# An antibody Fv against the major tail protein of Azeevirinae

The surface that this antibody Fv covers on the major tail protein of Azeevirinae has two parts. One is a stretch of strands and loops where aromatic rings lie among acidic side chains, and the other is a neighbouring patch built largely from helices. The structures described here, and every judgement about binding drawn from them, are computed rather than measured.

Target sequence: MTTSPRYTAAEAAYVNSRSGETTPVHWGVLDNETGLFAPFGSPSRDLAEYAAERIAANPNAGWTFVEPVDLVTEEPAAPRFEWTGADYLESGGYRSTGYGAVDHKLGRFFPFSDDPSDPDGSAFTADVAANPHKYAFATDYTITK

Starting design: VH: QVQLQESGPGLVKPSETLSLTCTVSGFSISDGAWHWVRQAPGKGLEWLGVIDHEGNSNYNTPFTSRLTISVDTSKNQFSLKLSSVTAADTAVYYCARQKHLVIDHWGQGTLVTVSS VL: EIVLTQSPDFQSVTPKEKVTITCRASQSVYSALHWYQQKPDQSPKLLIKHAGFLQSGIPSRFSGSGSGTDFTLTINSLEAEDAATYYCQQSLQYPFTFGQGTKLEIK

Co-folded model of the target and the binder:
């Protein structure tokens, strides 16, 4: 079960009420229930993510939200660790196909099974993410889905 | 519906060559690695070697001078030849498939007896 | 060569009891350690892969744990059909190696 969090880091502009001019697009916090934008998330995604967590922890703390302009609607970055299919070079020097966990940051594929819907796929991927040094991996792989 | 089936003579004379074939069905032999493992009567499992569909092989150290594993991709088969056999080579011989770092399927095994 | 040493070699066990079998590797195999069950006159059957993941179709009374050099197979409530010989096997590097086996008998 996955749900979208109410408050997320997002990029948008807003109209400066004094000048009437639209600000440059910058990082802030989107309230996904109201569509309003808190522009004090600061210049970076990391600070906007931190601000989203602070707002979620204290939603009634008097935060300022404005109507966004030019809201950037990019698809989220893929998670670092993901259950996926791949063609890969196994340690014995042969190519195989199957499903497993990929570490997108380090470029590693951790093979597990032939079943794209393996009931242990999520648990395996989580354990790879928490304990990657427990598992052997391939570096020569191509994601197949 | 994956099946690995060993075939070959069940009786081999000392000093001769033991020859077995594994026929693979339900998988392509081009996908995975293909193993031979044996088990002497009343004893544990002994890994002999592995081959892939390109002919890349690796043999257990005691067998490097006597063991040949080969593959015939057109027949979806791989085979074992063990030369200069003695009574110590009497065993059940299994073929097996490796995928995802795991041997996940085994043949039913075939007993080969070395006796004059 | 990576040597796998199982303990115990033999065990006679009452049904419904918990059984623990250990496998010790001579060097780290990470989680590239797998468990097989072999019943009399049958080929080995994969039980546990990657140290702790149950193979499809294997009853949940079987579990595995460990990483590195020390591994455990547990049968939480032994059934009569679990009488068999159990082997650990490492797939980190060639030559692949098996433990010497642990034979379980039912009292």
């Amino acid at each position: 079960m996955t749900t979208s969090p109410r408050y997320t880091a997002a990029e948008a502009a807003y109209v400066n009420s004094r000048s009437g001019e639209t600000t440059p697009v910058h990082w802030g916090v989107l309230d996904n229930e109201t569509g309003l934008f808190a522009p004090f998330g600061s210049p970076s995604r990391d600070l906007a993510e931190y601000a989203a967590e602070r707002i979620a922890a204290n939603p009634n703390a008097g935060w300022t939200f404005v109507e966004p302009v030019d809201l950037v609607t990019e698809e989220p970055a893929a998670p670092r660790f993901e259950w996926t299919g791949a063609d890969y070079l196994e340690s014995g020097g042969y190519r195989s196909t199957g499903y497993g966990a990929v570490d997108h940051k380090l470029g590693r594929f951790f093979p597990f099974s032939d079943d794209p819907s393996d009931p242990d796929g999520s648990a395996f991927t989580a354990d790879v993410a928490a304990n990657p040094h427990k598992y052997a991996f391939a570096t020569d792989y191509t994601i197949t889905k | 519906q994956v099946q690995l089936q060993e075939s070959g003579p069940g009786l081999v004379k000392p000093s001769e060559t033991l020859s077995l074939t594994c026929t693979v069905s339900g998988f392509s032999i081009s996908d995975g690695a293909w193993h031979w493992v044996r088990q002497a009567p009343g004893k544990g499992l002994e890994w002999l070697g592995v081959i892939d569909h390109e002919g890349n092989s690796n043999y257990n150290t005691p067998f490097t001078s006597r063991l040949t594993i080969s593959v015939d991709t057109s027949k979806n088969q791989f085979s074992l030849k063990l030369s200069s056999v003695t009574a110590a080579d009497t065993a059940v011989y299994y073929c097996a498939r490796q995928k995802h770092l795991v041997i996940d399927h085994w043949g039913q095994g075939t007993l080969v007896t070395v006796s004059s | 060569e990576i040597v796998l040493t199982q303990s115990p070699d033999f065990q006679s066990v009452t049904p419904k009891e918990k059984v623990t079998i250990t496998c010790r590797a001579s060097q780290s195999v990470y989680s590239a350690l797998h468990w097989y069950q072999q019943k009399p006159d049958q080929s080995p059957k994969l039980l546990i892969k990657h140290a702790g993941f149950l193979q499809s179709g294997i009853p949940s009374r079987f579990s595995g744990s460990g990483s590195g050099t020390d591994f455990t197979l547990t049968i939480n409530s032994l059934e009569a059909e679990d009488a068999a010989t159990y082997y650990c096997q490492q797939s980190l590097q060639y030559p692949f190696t098996f433990g010497q086996g642990t034979k379980l008998e039912i009292k």

Residues are numbered sequentially along each chain, not by an antibody convention. In the starting design, heavy-chain CDR-H3 lies across target Tyr88, Glu90 and the run from Pro111 to Asp114, while CDR-H1 and CDR-H2 meet target Tyr94. The light chain covers target Phe112 and the helical patch around Phe124 and Lys134.

## 1. Light-chain Tyr94Asn

With light-chain Tyr94Asn, computed binding stays about the same. The tyrosine, in CDR-L3, rests against target Gly92, whereas the shorter asparagine only grazes target Gly92 and Tyr94. New contacts elsewhere may offset this loss: heavy-chain Val50 meets target Tyr94, and light-chain Lys49 forms a salt bridge with target Asp118. The edit is not kept.

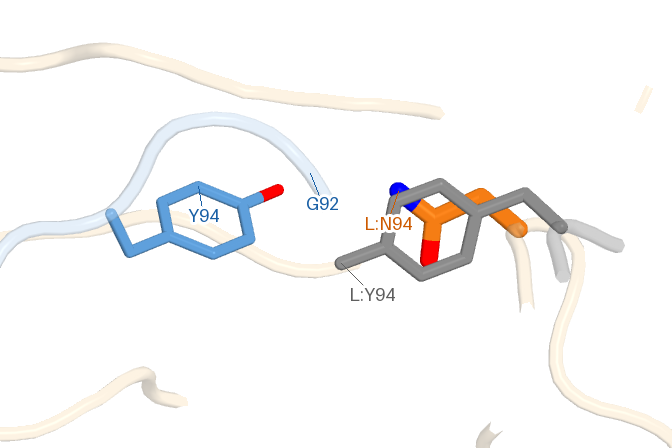
Light-chain Tyr94Asn, with the old side chain in gray, the new one in orange, and target Gly92 and Tyr94 in blue. Only one of the repeated predictions is pictured each time, with dashes for its possible hydrogen bonds; some don't hold up in repeat predictions, and the text doesn't count them.

## 2. Light-chain Phe53Met

Light-chain Phe53Met sends computed binding sharply down. The phenylalanine, in CDR-L2, sits against target Phe112, Asp120, Phe124 and Tyr135, a mostly aromatic site. The methionine design cannot be placed reliably on the target, so its contacts are unknown. A flexible chain is plausibly a poor substitute for a flat ring here, and the starting design stands.

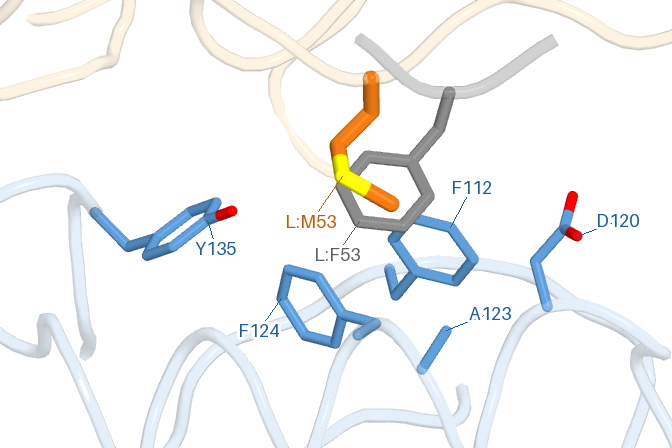
Light-chain Phe53Met among target Phe112, Asp120, Ala123, Phe124 and Tyr135.

## 3. Light-chain Phe53Ile

For light-chain Phe53Ile, computed binding also goes far down, and the edit is dropped. Again the prediction gives no dependable arrangement of the complex. Isoleucine and methionine are both hydrophobic but differ in shape, which suggests that a greasy side chain alone does not satisfy this group of target rings.

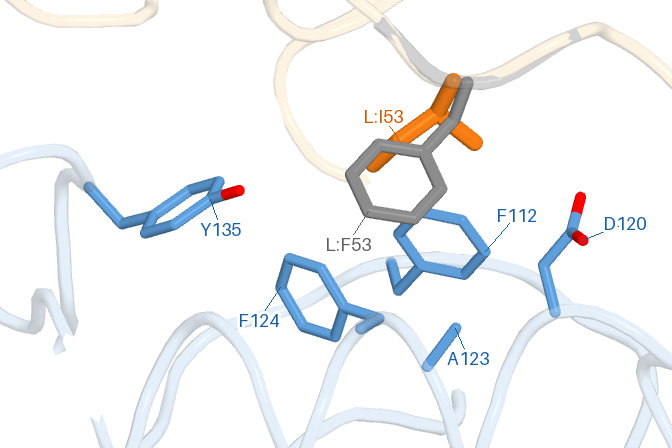
Light-chain Phe53Ile, laid onto the earlier design's pose, with target Phe112, Asp120, Ala123, Phe124 and Tyr135.

## 4. Light-chain Phe53Trp

With light-chain Phe53Trp, computed binding goes up. Tryptophan keeps the packing against target Phe112, Asp120 and Phe124, reaches Ala123 and Asp127 on the helix, and makes a hydrogen bond to Tyr135 where phenylalanine simply leaned on it. The indole offers a broader aromatic face and an NH donor, and both probably contribute. This becomes the best design so far.

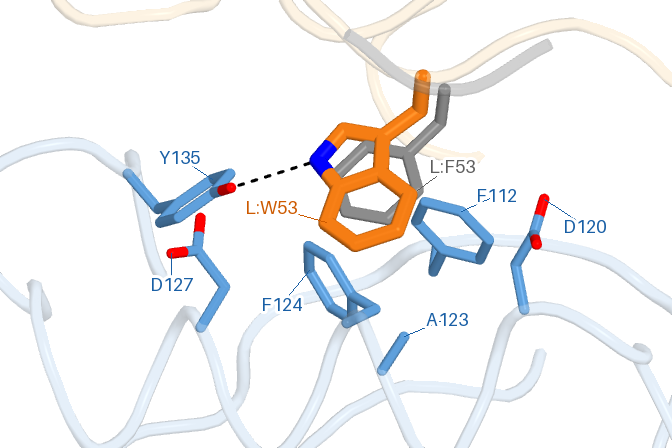
Light-chain Phe53Trp among target Phe112, Asp120, Ala123, Phe124, Asp127 and Tyr135.

## 5. Light-chain Ser31Met

Light-chain Ser31Met leaves computed binding essentially unchanged. This CDR-L1 serine touches target Tyr135 and hydrogen-bonds to the backbone of target Lys134 through both its hydroxyl and its own backbone. Methionine retains the bond between backbones and the Tyr135 contact, but exchanges the hydroxyl's bond for packing against Lys134. The trade appears even, and serine stays.

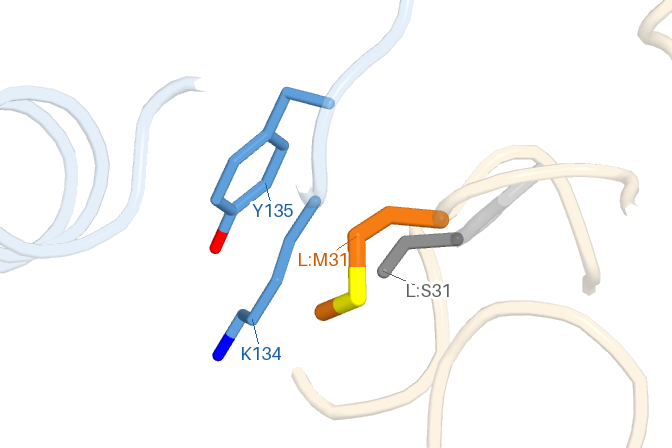
Light-chain Ser31Met beside target Lys134 and Tyr135.

## 6. Light-chain Tyr94Phe

After light-chain Tyr94Phe, computed binding holds about level. The ring still lies on target Gly92 and now meets target Tyr94 too. Heavy-chain contacts shift in both directions: the backbone of His100 gains a hydrogen bond to target Tyr88, for instance, while that of Leu101 loses its bond to target Glu90. The light-chain tyrosine's hydroxyl seems dispensable, but removing it brings no advantage and the edit is set aside.

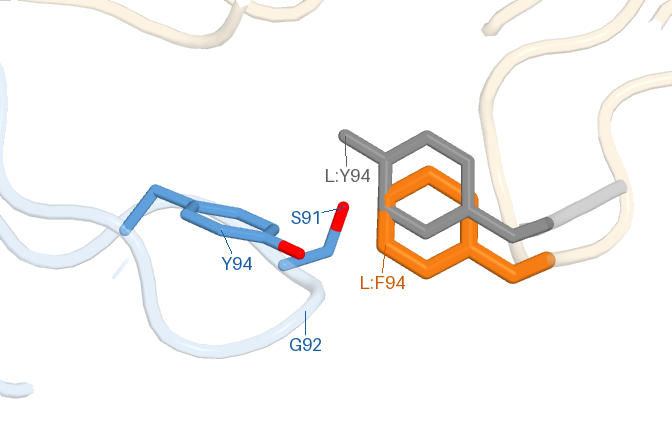
Light-chain Tyr94Phe beside target Ser91, Gly92 and Tyr94.

## 7. Heavy-chain Ala33Leu

Heavy-chain Ala33Leu takes computed binding up. Both side chains pack against target Tyr94 from CDR-H1, but leucine has more nonpolar surface to lay on the ring, which is a likely source of the gain. Heavy-chain Val50 also closes on that tyrosine. Hydrogen bonds in CDR-H3 rearrange as well, with heavy-chain Lys99 gaining one to target Thr97, and heavy-chain His100 exchanging target Tyr88 for the backbone of Phe112. Leu33 joins light-chain Trp53 in the best design so far.

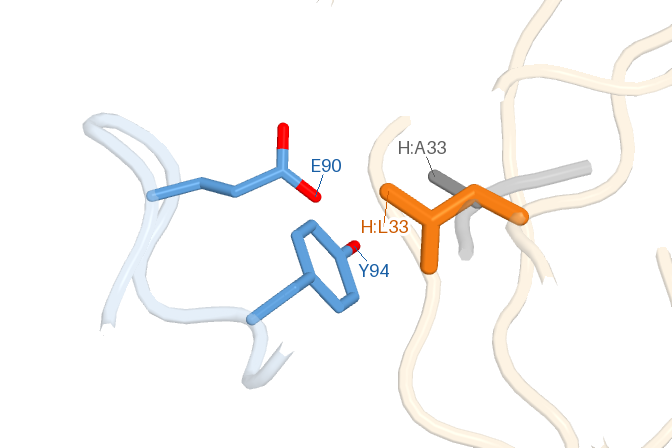
Heavy-chain Ala33Leu with target Glu90 and Tyr94.

## 8. Heavy-chain Ser57Thr

With heavy-chain Ser57Thr, computed binding goes down. Either residue at this CDR-H2 position only brushes target Tyr94, so the local contacts do not explain the result. Farther away, the hydrogen bonds just gained by heavy-chain Lys99 and His100 disappear, which may point to an indirect effect of the added methyl group. Serine is retained.

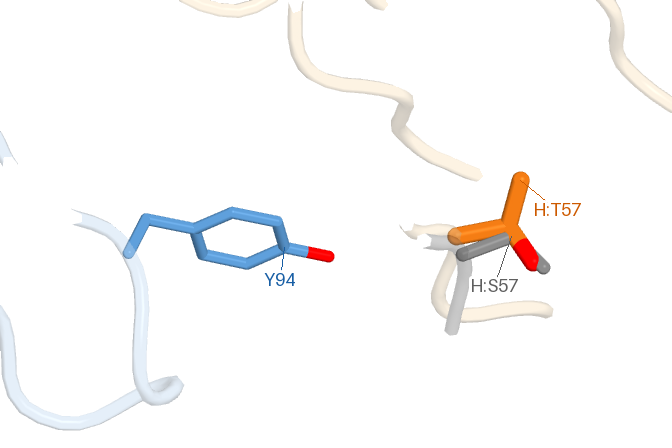
Heavy-chain Ser57Thr near target Tyr94.

## 9. Heavy-chain Arg97Ser

Heavy-chain Arg97Ser makes little difference to computed binding. The arginine, at the base of CDR-H3, forms a salt bridge with target Asp114, while serine has no consistent contact with the target. That bridge apparently adds little on balance, perhaps because heavy-chain Lys99 pairs with the same aspartate. A new hydrogen bond from heavy-chain Asn58 to target Tyr94 may also compensate. The edit is not carried forward.

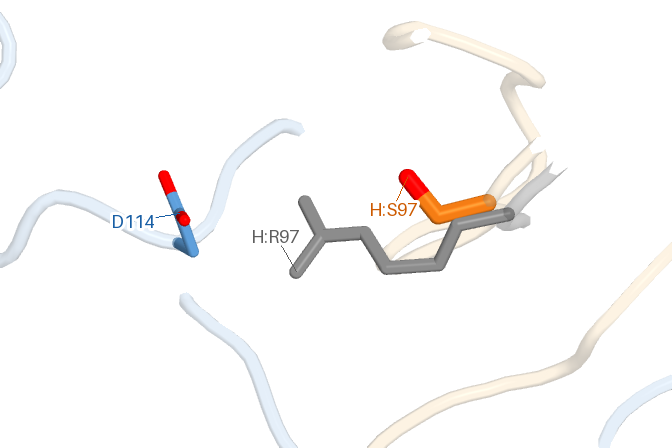
Heavy-chain Arg97Ser near target Asp114.

## 10. Light-chain Trp53Phe

Light-chain Trp53Phe restores the starting residue, and computed binding goes steeply down. The smaller ring still touches target Phe112, Asp120, Phe124 and Tyr135, but it falls short of Ala123 and Asp127 and cannot make the hydrogen bond to Tyr135. The reversal supports the inference that the indole's reach and donor matter, even with heavy-chain Leu33 in place. Tryptophan stays.

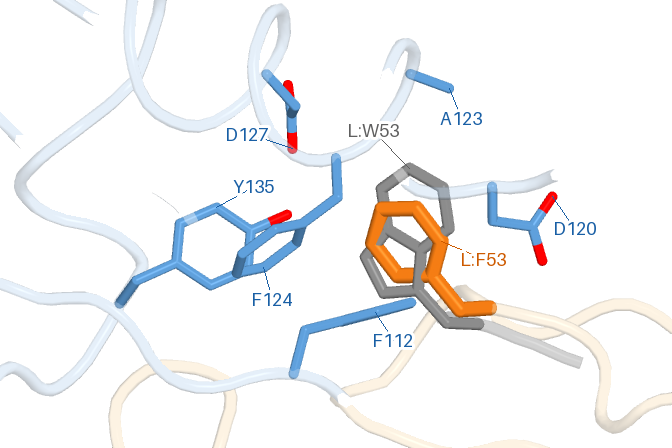
Light-chain Trp53Phe among target Phe112, Asp120, Ala123, Phe124, Asp127 and Tyr135.

## 11. Light-chain Tyr94Arg

For light-chain Tyr94Arg, computed binding goes down. In the best design so far, the tyrosine lies against target Gly92 and Tyr94. Arginine packs against and hydrogen-bonds to target Tyr94 but leaves Gly92. Heavy-chain Val50 also parts from target Tyr94, and heavy-chain His100 and light-chain His50 lose their bonds to the backbone of target Phe112. Since asparagine is tolerated here in the starting design, arginine's length or charge is a likelier cause than the missing ring. The edit is dropped.

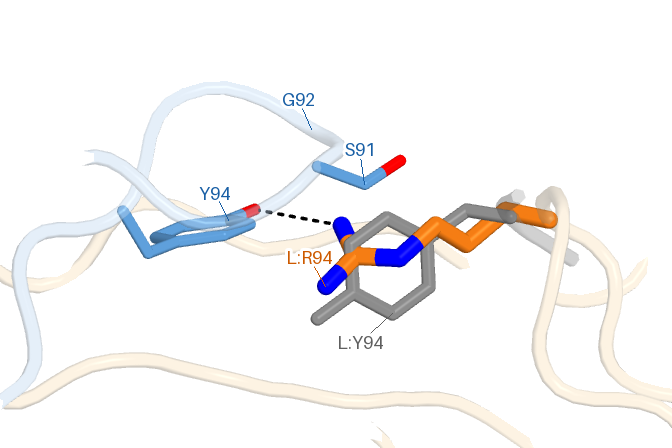
Light-chain Tyr94Arg beside target Ser91, Gly92 and Tyr94.

## 12. Heavy-chain Gln98His

With heavy-chain Gln98His, computed binding goes up. Glutamine and histidine at this CDR-H3 position each hydrogen-bond to target Glu90, so the contacts alone do not account for the difference. Histidine can take up a proton near a carboxylate, and some positive character might suit this acidic spot, though that is conjecture. His98 is carried forward in the new best design so far.

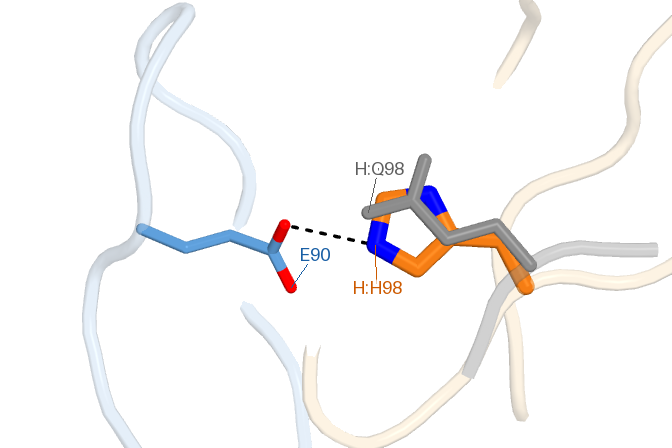
Heavy-chain Gln98His beside target Glu90.

## 13. Heavy-chain Leu101Glu

Heavy-chain Leu101Glu brings computed binding down. The CDR-H3 leucine rests against target Glu90 and Pro111. Glutamate keeps the proline contact and adds a hydrogen bond to target Tyr88, but it places a negative charge close to Glu90, and heavy-chain His98 loses its bond to that residue. Repulsion between the carboxylates probably outweighs the new bond. Leucine remains.

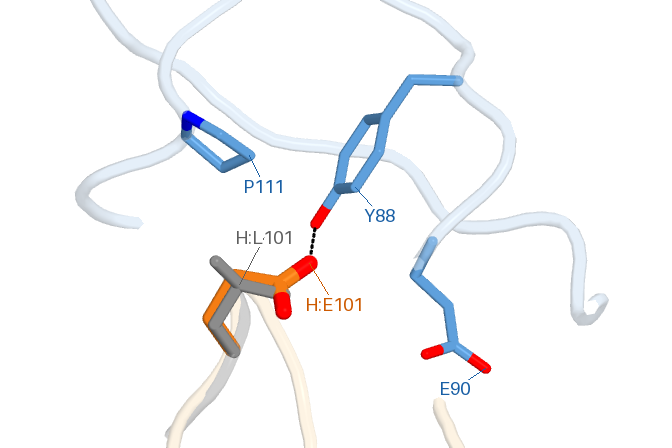
Heavy-chain Leu101Glu with target Tyr88, Glu90 and Pro111.

## 14. Heavy-chain His98Arg

After heavy-chain His98Arg, computed binding is about where it was. Arginine replaces the hydrogen bond to target Glu90 with a salt bridge. The attraction of a full charge may be balanced by the cost of stripping water from a long side chain and holding it still. Histidine is kept.

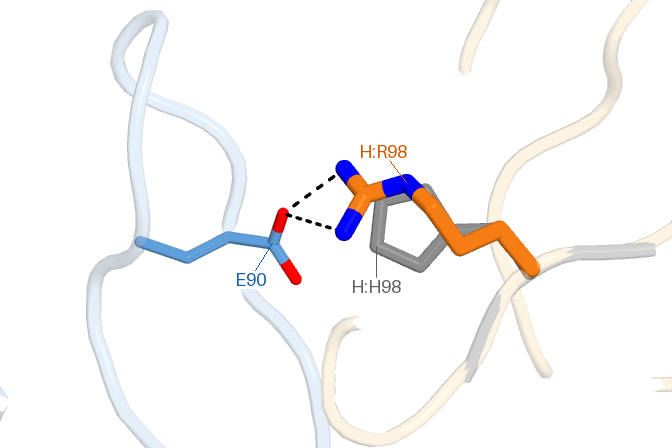
Heavy-chain His98Arg beside target Glu90.

## The resulting design

The best design overall is design 12, which combines heavy-chain Ala33Leu/Gln98His with light-chain Phe53Trp. Its computed binding is far above that of the starting design, and its interface is predicted with confidence.

Final design: VH: QVQLQESGPGLVKPSETLSLTCTVSGFSISDGLWHWVRQAPGKGLEWLGVIDHEGNSNYNTPFTSRLTISVDTSKNQFSLKLSSVTAADTAVYYCARHKHLVIDHWGQGTLVTVSS VL: EIVLTQSPDFQSVTPKEKVTITCRASQSVYSALHWYQQKPDQSPKLLIKHAGWLQSGIPSRFSGSGSGTDFTLTINSLEAEDAATYYCQQSLQYPFTFGQGTKLEIK

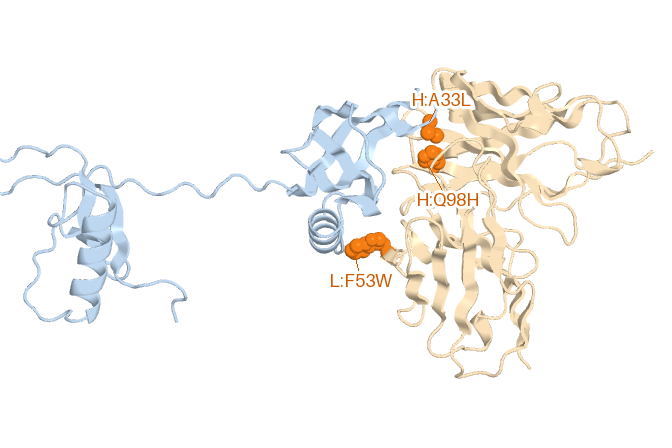
The whole final complex, with the target in pale blue, the binder in pale orange, and the side chains that differ from the start as orange spheres.

## What this target wants from a binder

The predictions favor, most clearly, a large aromatic side chain with a hydrogen-bond donor at light-chain position 53. Tryptophan there spans target Phe112, the helix from Asp120 to Asp127, and Tyr135. On the strands, they favor leucine over alanine at heavy-chain position 33, against the ring of target Tyr94. Target Glu90 is best served by histidine or arginine at heavy-chain position 98, with an uncharged leucine alongside at position 101.

Other contacts allow some freedom. Computed binding changes little with methionine at light-chain position 31, asparagine or phenylalanine at light-chain position 94, or serine at heavy-chain position 97.

The predictions disfavor methionine, isoleucine or a return to phenylalanine at light-chain position 53, arginine at light-chain position 94, threonine at heavy-chain position 57, and a negative charge at heavy-chain position 101, next to target Glu90.